The target was an N-acetylmuramoyl-L-alanine amidase family protein from Limosilactobacillus reuteri, or possibly one domain of it. The site lay near the end of the chain, across strands, loops and a short helix.

Target sequence: MFGHDGRIVTKVYQWAGTYYYFDPTTYLKVTNKWIDNKYFGPAGQQAISRFERLDNKYYYFDANGAVLNIHDQFKNIDNHTYYFGADGACYTSQFLNKDGKQYYFDNDGIMLTDQEKIIDGKFYHFNVNGEAIQVNDPSEI

Starting minibinder, 66 residues: QKKKKKKKKKKIKALKELLKIYERFFKMLKRRLKKNKGGDKKKIKAMMEKIKENMIKVKKMIKKLQ

Folding the sequences together gives this model.
Amino acid sequence: MFGHDGRIVTKVYQWAGTYYYFDPTTYLKVTNKWIDNKYFGPAGQQAISRFERLDNKYYYFDANGAVLNIHDQFKNIDNHTYYFGADGACYTSQFLNKDGKQYYFDNDGIMLTDQEKIIDGKFYHFNVNGEAIQVNDPSEI
Amino acid sequence: QKKKKKKKKKKIKALKELLKIYERFFKMLKRRLKKNKGGDKKKIKAMMEKIKENMIKVKKMIKKLQ
């Protein structure tokens, strides 16, 4: 497979605004595969500035196409708050207990804020900082 | 005497906010009840009844403090 100047395209290649990787041995486009800290999807498109669901885990790839490699911390991405766990994947559809406070992340990994939710049959209120309060008994007020 | 009045006002405000939260939960459950496909109706109705009981409690607590 050759680029504009007749050279073999064996590395990351930009084509029509999308980045691709071609195996230097087989010359085939890489699909559904990690190359170092970068991911190439089903059509060979590199994951850039977006989330990907891979093997039931939720990862973010930065503007350089590198998977965001942070652990056990919150991160703001596109005006939403996410939490990256010990394995570098985002929390989705799950609670976080941290520093005596409780948080919840929806199926898209977004922290719930300033709203009410029924989760597992229990009533929660999330304040503007995402801190959850169970609101099951008014006598606790 | 001023300290008691401030504490009472803060408690009334918190109870009114809690009542608004319960009202939102009740509406949410009412919507779920309309869209229910089967076996969840009994569970939804039980949660709605618990919310009703708590709303009654809050209203009584507010009235007692006023």

Two binder helices faced a hydrophobic surface formed by the target's I118, F123, V135, P138 and I141, with acidic E116 alongside. Below, residues numbered above 100 are the target's, and all others are the binder's. All structures and binding effects came from computation, not experiment. Each variant was made from, and compared with, the best design so far, called the reference.

## Variant 1: F25V/I51E

F25, in the first helix, lay against E116, K117, I118, F123, Y124 and V135, while I51, in the second, touched F123. Predicted binding was reduced, and no reliable complex emerged. Valine may have underfilled the central patch, while glutamate put a charge beside an aromatic ring.

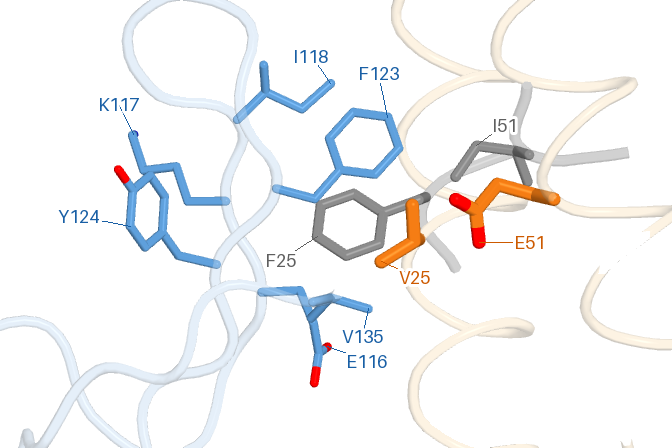
F25V/I51E near target I118, F123 and V135, with old side chains gray, new ones orange and target residues blue. Each close-up shows one of several predicted models, with close polar atoms joined by dashes; the description keeps to bonds found in a majority of the models.

## Variant 2: I21L/L29A

Along the first helix, I21 contacted E116 and H125, and L29 contacted I118 and F123. The pair reduced predicted binding and left the binder's placement uncertain. Alanine probably covered less hydrophobic surface, though the altered branching at 21 could also have mattered.

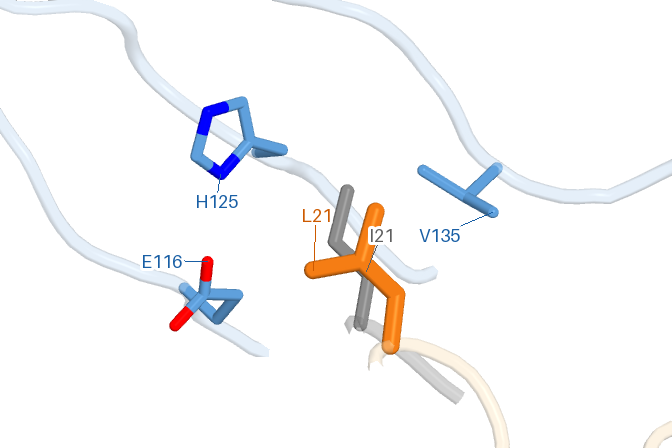
I21L beside target E116, H125 and V135.

## Variant 3: I21K/N54F

I21 rested on E116 and H125; N54, in the second helix, touched P138 and hydrogen-bonded to the N136 backbone. Predicted binding was reduced, with no dependable pose. Lysine may have been a poor substitute for a compact hydrophobic group, and phenylalanine offered no side-chain hydrogen bond.

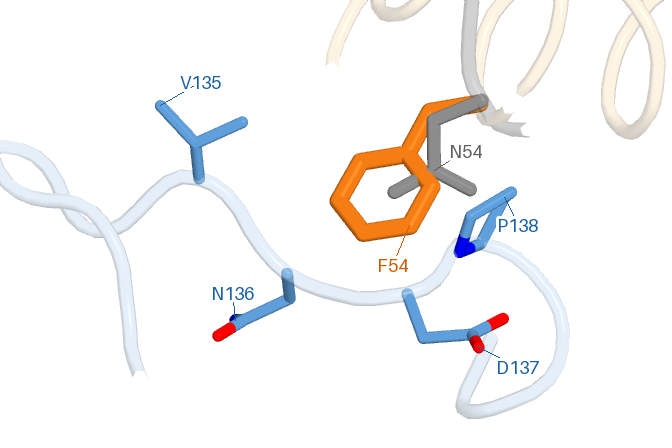
N54F beside target N136, D137 and P138.

## Variant 4: K8R/M47Q

K8, in the first helix, had no lasting target contact, and M47, in the second, leaned on F123. Predicted binding improved, and this variant became the reference. R8 likewise made no lasting contact and Q47 still met F123, so the contacts did not explain the gain.

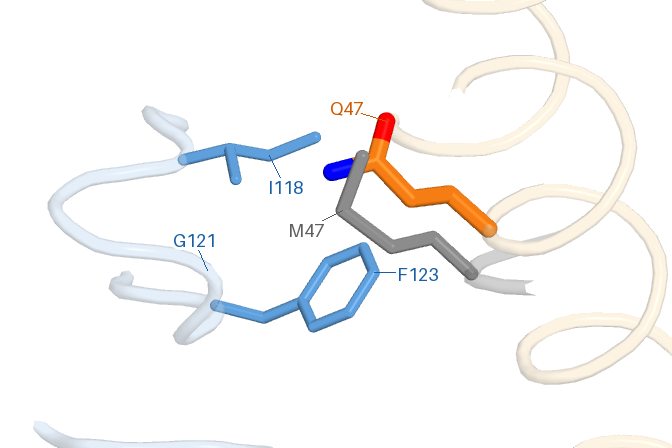
M47Q near target I118, G121 and F123.

## Variant 5: A14K/F25L

In the first helix, A14 grazed I141, while F25 spread over the patch around I118 and F123. The result was greatly improved predicted binding, and both mutations were carried forward. L25 kept E116, I118 and F123, K14 had no steady partner, and the binder's K50 gained contact with F123. Leucine may have let the helices settle better while keeping the center hydrophobic, although its effect was not isolated.

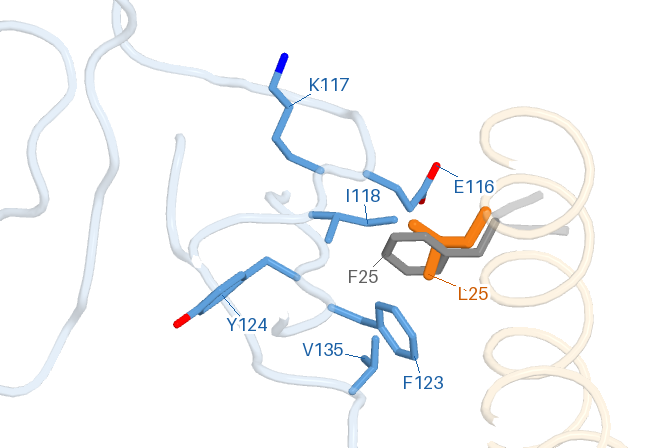
F25L among target E116, I118, F123 and V135.

## Variant 6: R24L/Q47E/M61F

R24, in the first helix, formed a salt bridge with E116. In the second, Q47 touched I118 and F123, and M61 touched P138. Predicted binding was sharply reduced, and the complex could not be modelled with confidence. Removing a positive charge and adding a negative one probably suited this acidic site poorly.

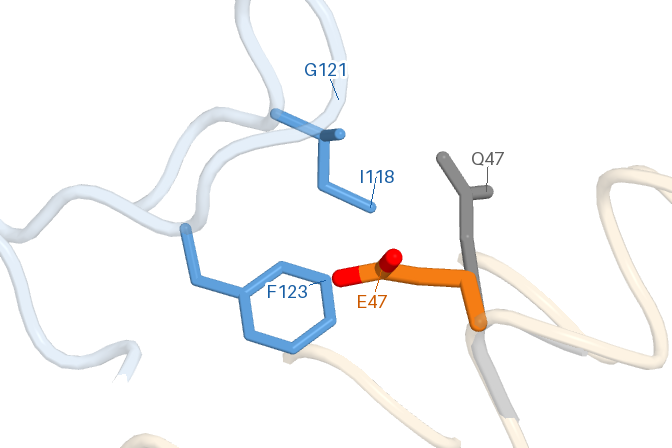
Q47E near target I118 and F123, with the variant laid onto the reference pose.

## Variant 7: L25H/L29A

L25 sat against E116, I118 and F123, with L29 on I118 one turn along. Replacing both greatly reduced predicted binding. No convincing pose remained, plausibly because a polar ring and a methyl group could not cover the hydrophobic strand surface as two leucines had.

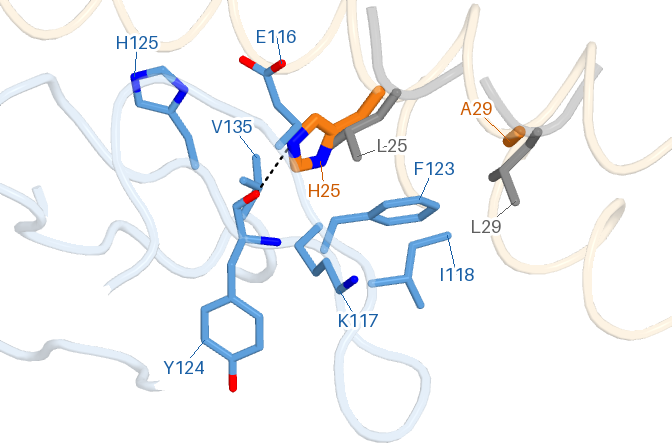
L25H/L29A facing target E116, I118 and F123.

## Variant 8: L18F/Y22V

In the first helix, L18 contacted V135, P138 and I141, while Y22 lay on V135 and hydrogen-bonded to its backbone. Predicted binding was much reduced. F18 kept the same partners, but V22 only brushed V135 and lacked the hydrogen bond, a likely cause. L25 also lost I118 and N54 lost P138, and a new salt bridge from K57 to D137 did not make up the difference.

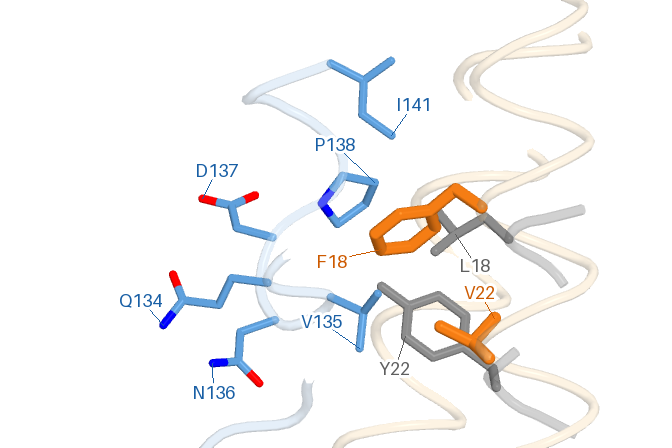
L18F/Y22V beside target V135, P138 and I141.

## Variant 9: L25M/R32Y

L25 touched E116, I118 and F123, whereas R32, farther along the first helix, scarcely reached I118. Predicted binding was essentially unchanged, so the reference stayed. M25 retained leucine's partners, and Y32 made no persistent contact. Methionine, flexible and hydrophobic, seemed an adequate stand-in at 25.

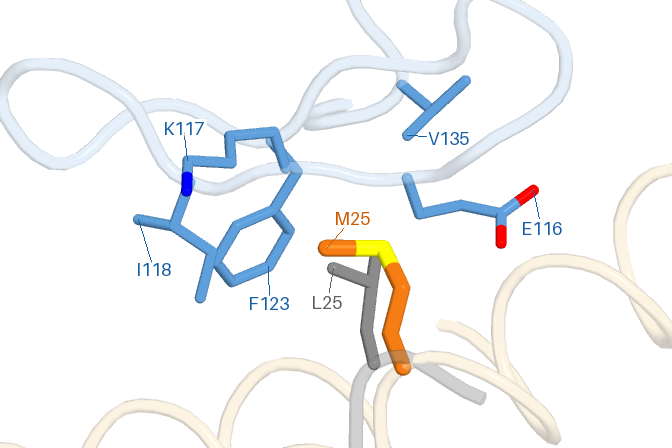
L25M against target E116, I118 and F123.

## Variant 10: Y22M/N54P

Y22 and N54 hydrogen-bonded to the target backbone at V135 and N136, respectively. A large reduction in predicted binding followed, with no trustworthy pose. Neither replacement could donate those bonds, and proline may also have distorted the second helix.

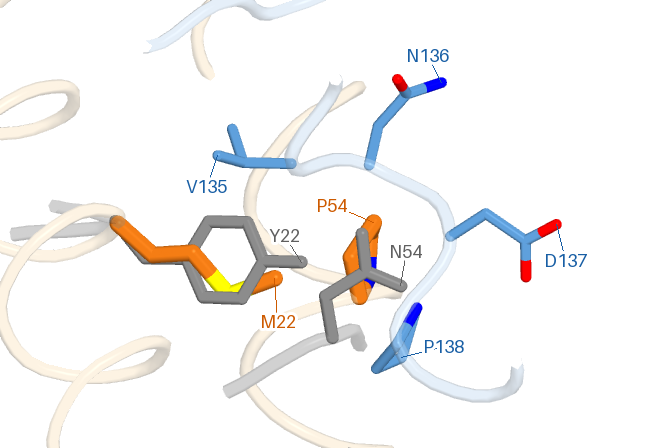
Y22M/N54P along target V135, N136, D137 and P138.

## Variant 11: K50R/I51F

K50 and I51, neighbors in the second helix, both pressed on F123. Predicted binding was strongly reduced. F51 still met F123, but R50 hardly did. L25 traded I118 for V135, L29 gained F123 and R32 gained I118, while L18 lost V135 and Y22 lost its backbone hydrogen bond. The extra bulk had probably pushed the binder into a less favorable fit.

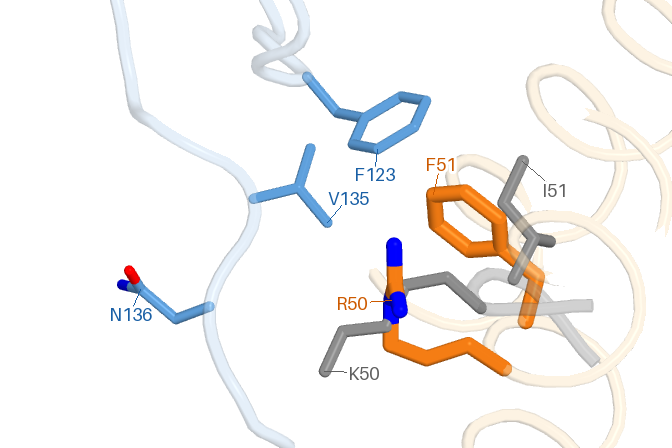
K50R/I51F near target F123, V135 and N136.

## Variant 12: Y22R/L25I/K50I

Y22 held V135, L25 covered E116, I118 and F123, and K50 flanked F123. Together the mutations greatly reduced predicted binding, leaving no well-defined complex. Loss of the tyrosine ring or a branch close to the backbone at 25 may have spoiled the fit, but the effects could not be separated.

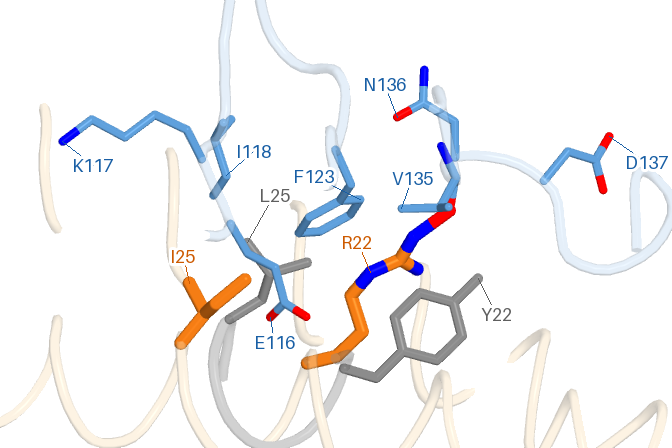
Y22R/L25I near target E116, I118, F123 and V135.

## Variant 13: Y22D/M28E/I51V

Y22 bonded to the V135 backbone, M28 in the first helix skimmed E116, and I51 touched F123. Predicted binding was severely reduced, and the pose was unresolved. The new carboxylates may have been repelled by the acidic site, while all three mutations removed hydrophobic surface.

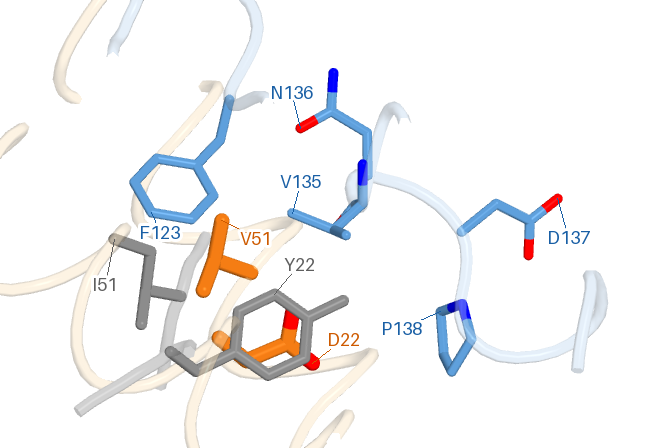
Y22D/I51V near target F123, V135 and D137.

## Variant 14: L18Q/Y22Q

L18 and Y22 shared V135, with L18 also reaching P138 and I141. With glutamine at both positions, predicted binding was greatly reduced and the binder could not be placed reliably. Polar amides, though able to hydrogen-bond, were probably poor cover for these nonpolar side chains.

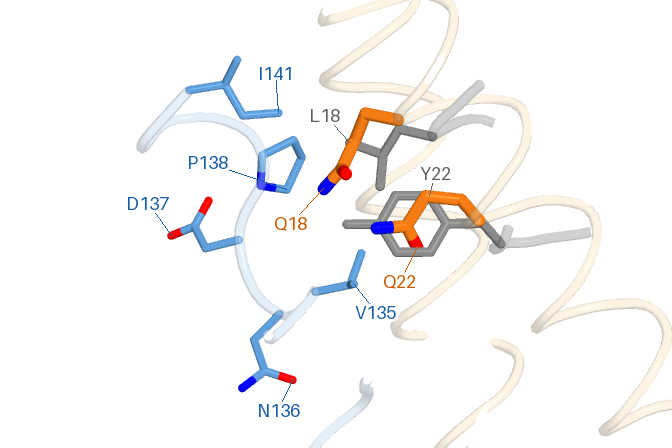
L18Q/Y22Q facing target V135, P138 and I141.

## Variant 15: K6R/N54W/V58A

K6, early in the first helix, had no stable target contact. N54 bonded to the N136 backbone and, like V58 a turn later, touched P138. Predicted binding was improved, making this the new reference.

W54 spanned F123, N136, D137 and P138 and hydrogen-bonded to D137; A58 kept P138, and R6 remained without a partner. Y22 moved its hydrogen bond from the V135 backbone to that of N136, I21 gained V135, and R24 added a salt bridge with D114, while L18 lost V135 and L25 lost I118. Tryptophan plausibly helped by combining a broad ring with a hydrogen-bond donor, which phenylalanine had lacked. The smaller A58 may have made room for it.

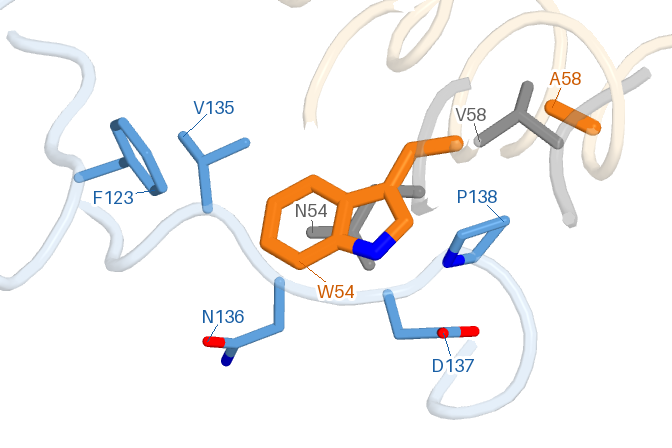
N54W/V58A against target F123, N136, D137 and P138.

## Variant 16: R24M/L29I

R24 formed salt bridges with D114 and E116 and hydrogen-bonded to the D114 backbone, while L29 rested on I118. This pair reduced predicted binding substantially. M24 found no steady partner, and I29 touched E116 instead of I118. Losing the charged anchor may have allowed the helix to slip.

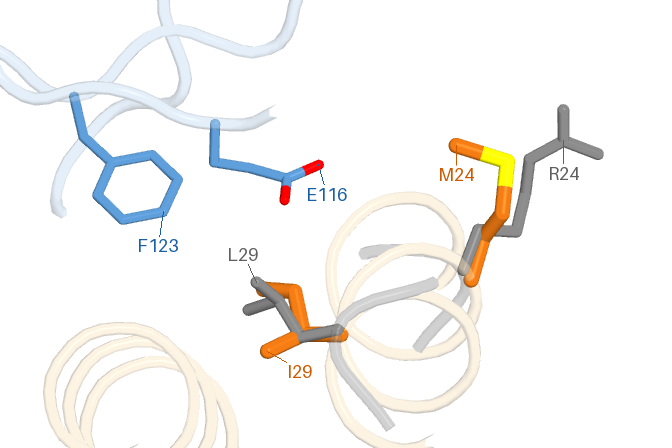
R24M/L29I near target E116 and F123, with the old binder laid onto the new pose.

## Variant 17: K41A/I51L

In the second helix, K41 made no regular target contact and I51 lay on F123. Predicted binding was about unchanged, and neither mutation was kept. L51 still met F123, and A41 had no partner. M28 gained E116 and L29 gained F123, while R24 lost its salt bridge with D114. An aliphatic side chain of the same size appeared acceptable at 51.

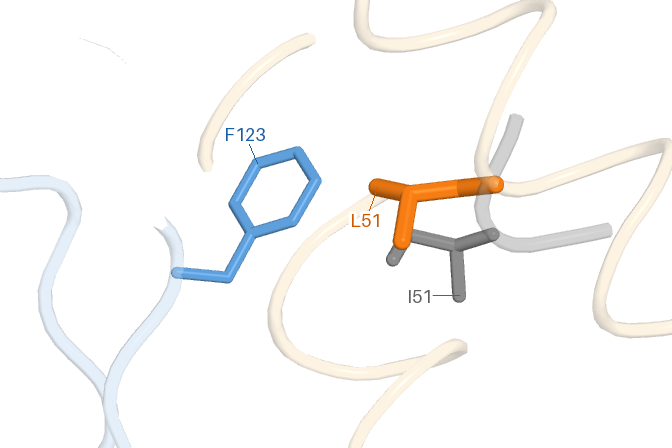
I51L beside target F123.

## Variant 18: L15M/L25W/W54N

L15, in the first helix, lightly touched P138 and I141. L25 contacted E116, F123 and V135, and W54 reached from F123 to P138. Predicted binding was greatly reduced, with no credible pose. Tryptophan may have crowded position 25, while the return to asparagine presumably gave up the broad contact at 54.

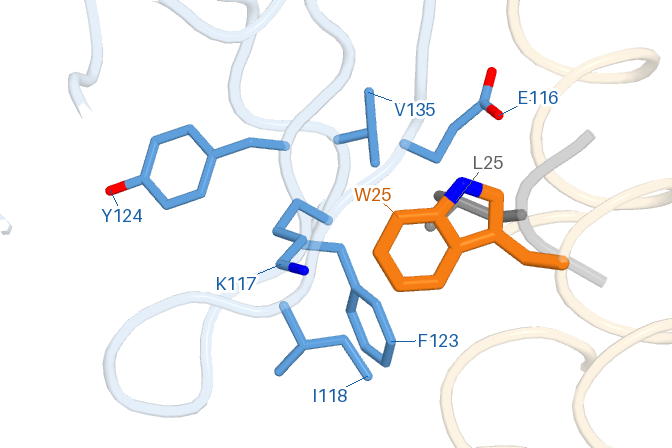
L25W among target E116, I118, F123 and V135.

## Variant 19: K11A/R24L/K57F

K11, in the first helix, just reached I141. R24 paired with D114 and E116, while K57, in the second helix, touched P138 and formed a salt bridge with D137. The mutations sharply reduced predicted binding and left the pose uncertain. The likeliest reason was the loss of salt bridges from both helices.

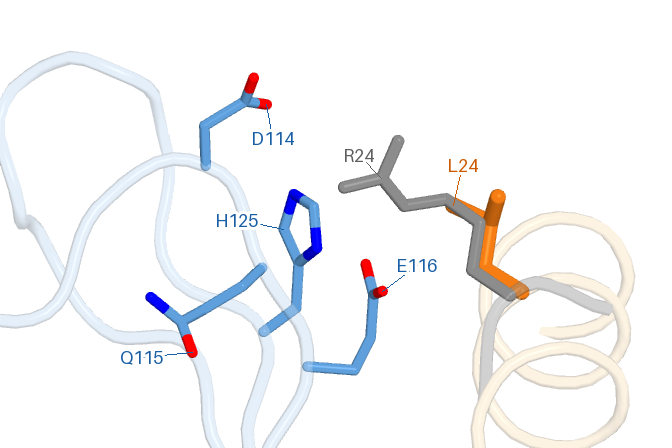
R24L near target D114, E116 and H125.

## The final design and what the target favored

Variant 15 was the best overall. It carried K6R/K8R/A14K/F25L/M47Q/N54W/V58A, had a confidently modelled interface, and showed greatly improved predicted binding over the start.

Final sequence: QKKKKRKRKKKIKKLKELLKIYERLFKMLKRRLKKNKGGDKKKIKAQMEKIKEWMIKAKKMIKKLQ

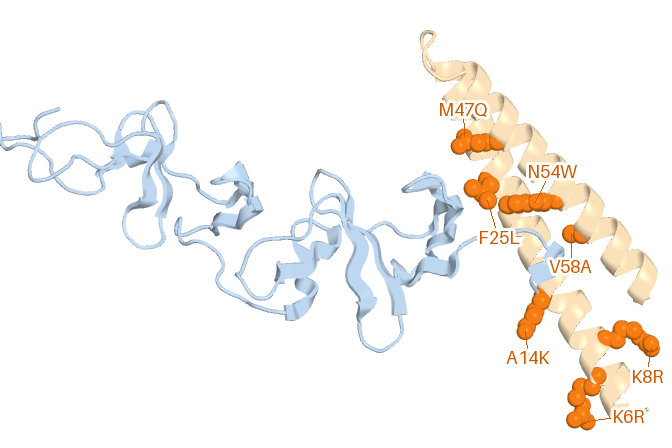
The final complex, with the target pale blue, the binder pale orange and side chains that differ from the start as orange spheres.

Because every variant combined mutations, preferences at single positions remained inferences. On the first helix, the predictions favored a hydrophobic face: L18 on P138 and I141, I21 on H125 and V135, and L29 on I118. Position 25 did best with leucine or methionine against F123. Tyrosine at 22 supplied both packing and a hydrogen bond to the target backbone, and every variant replacing it had much lower predicted binding.

On the second helix, the predictions favored isoleucine or leucine at 51 against F123, and tryptophan at 54, accompanied by alanine at 58, over the stretch from N136 to P138. Positive side chains completed the interface, with R24 facing D114 and E116, and K57 facing D137.

The predictions disfavored combinations that removed those charges, added acidic residues at the interface, made the first helix's hydrophobic face polar or cut L29 to alanine. They also went against variants with valine, isoleucine or tryptophan at 25, phenylalanine at 51, or proline at 54.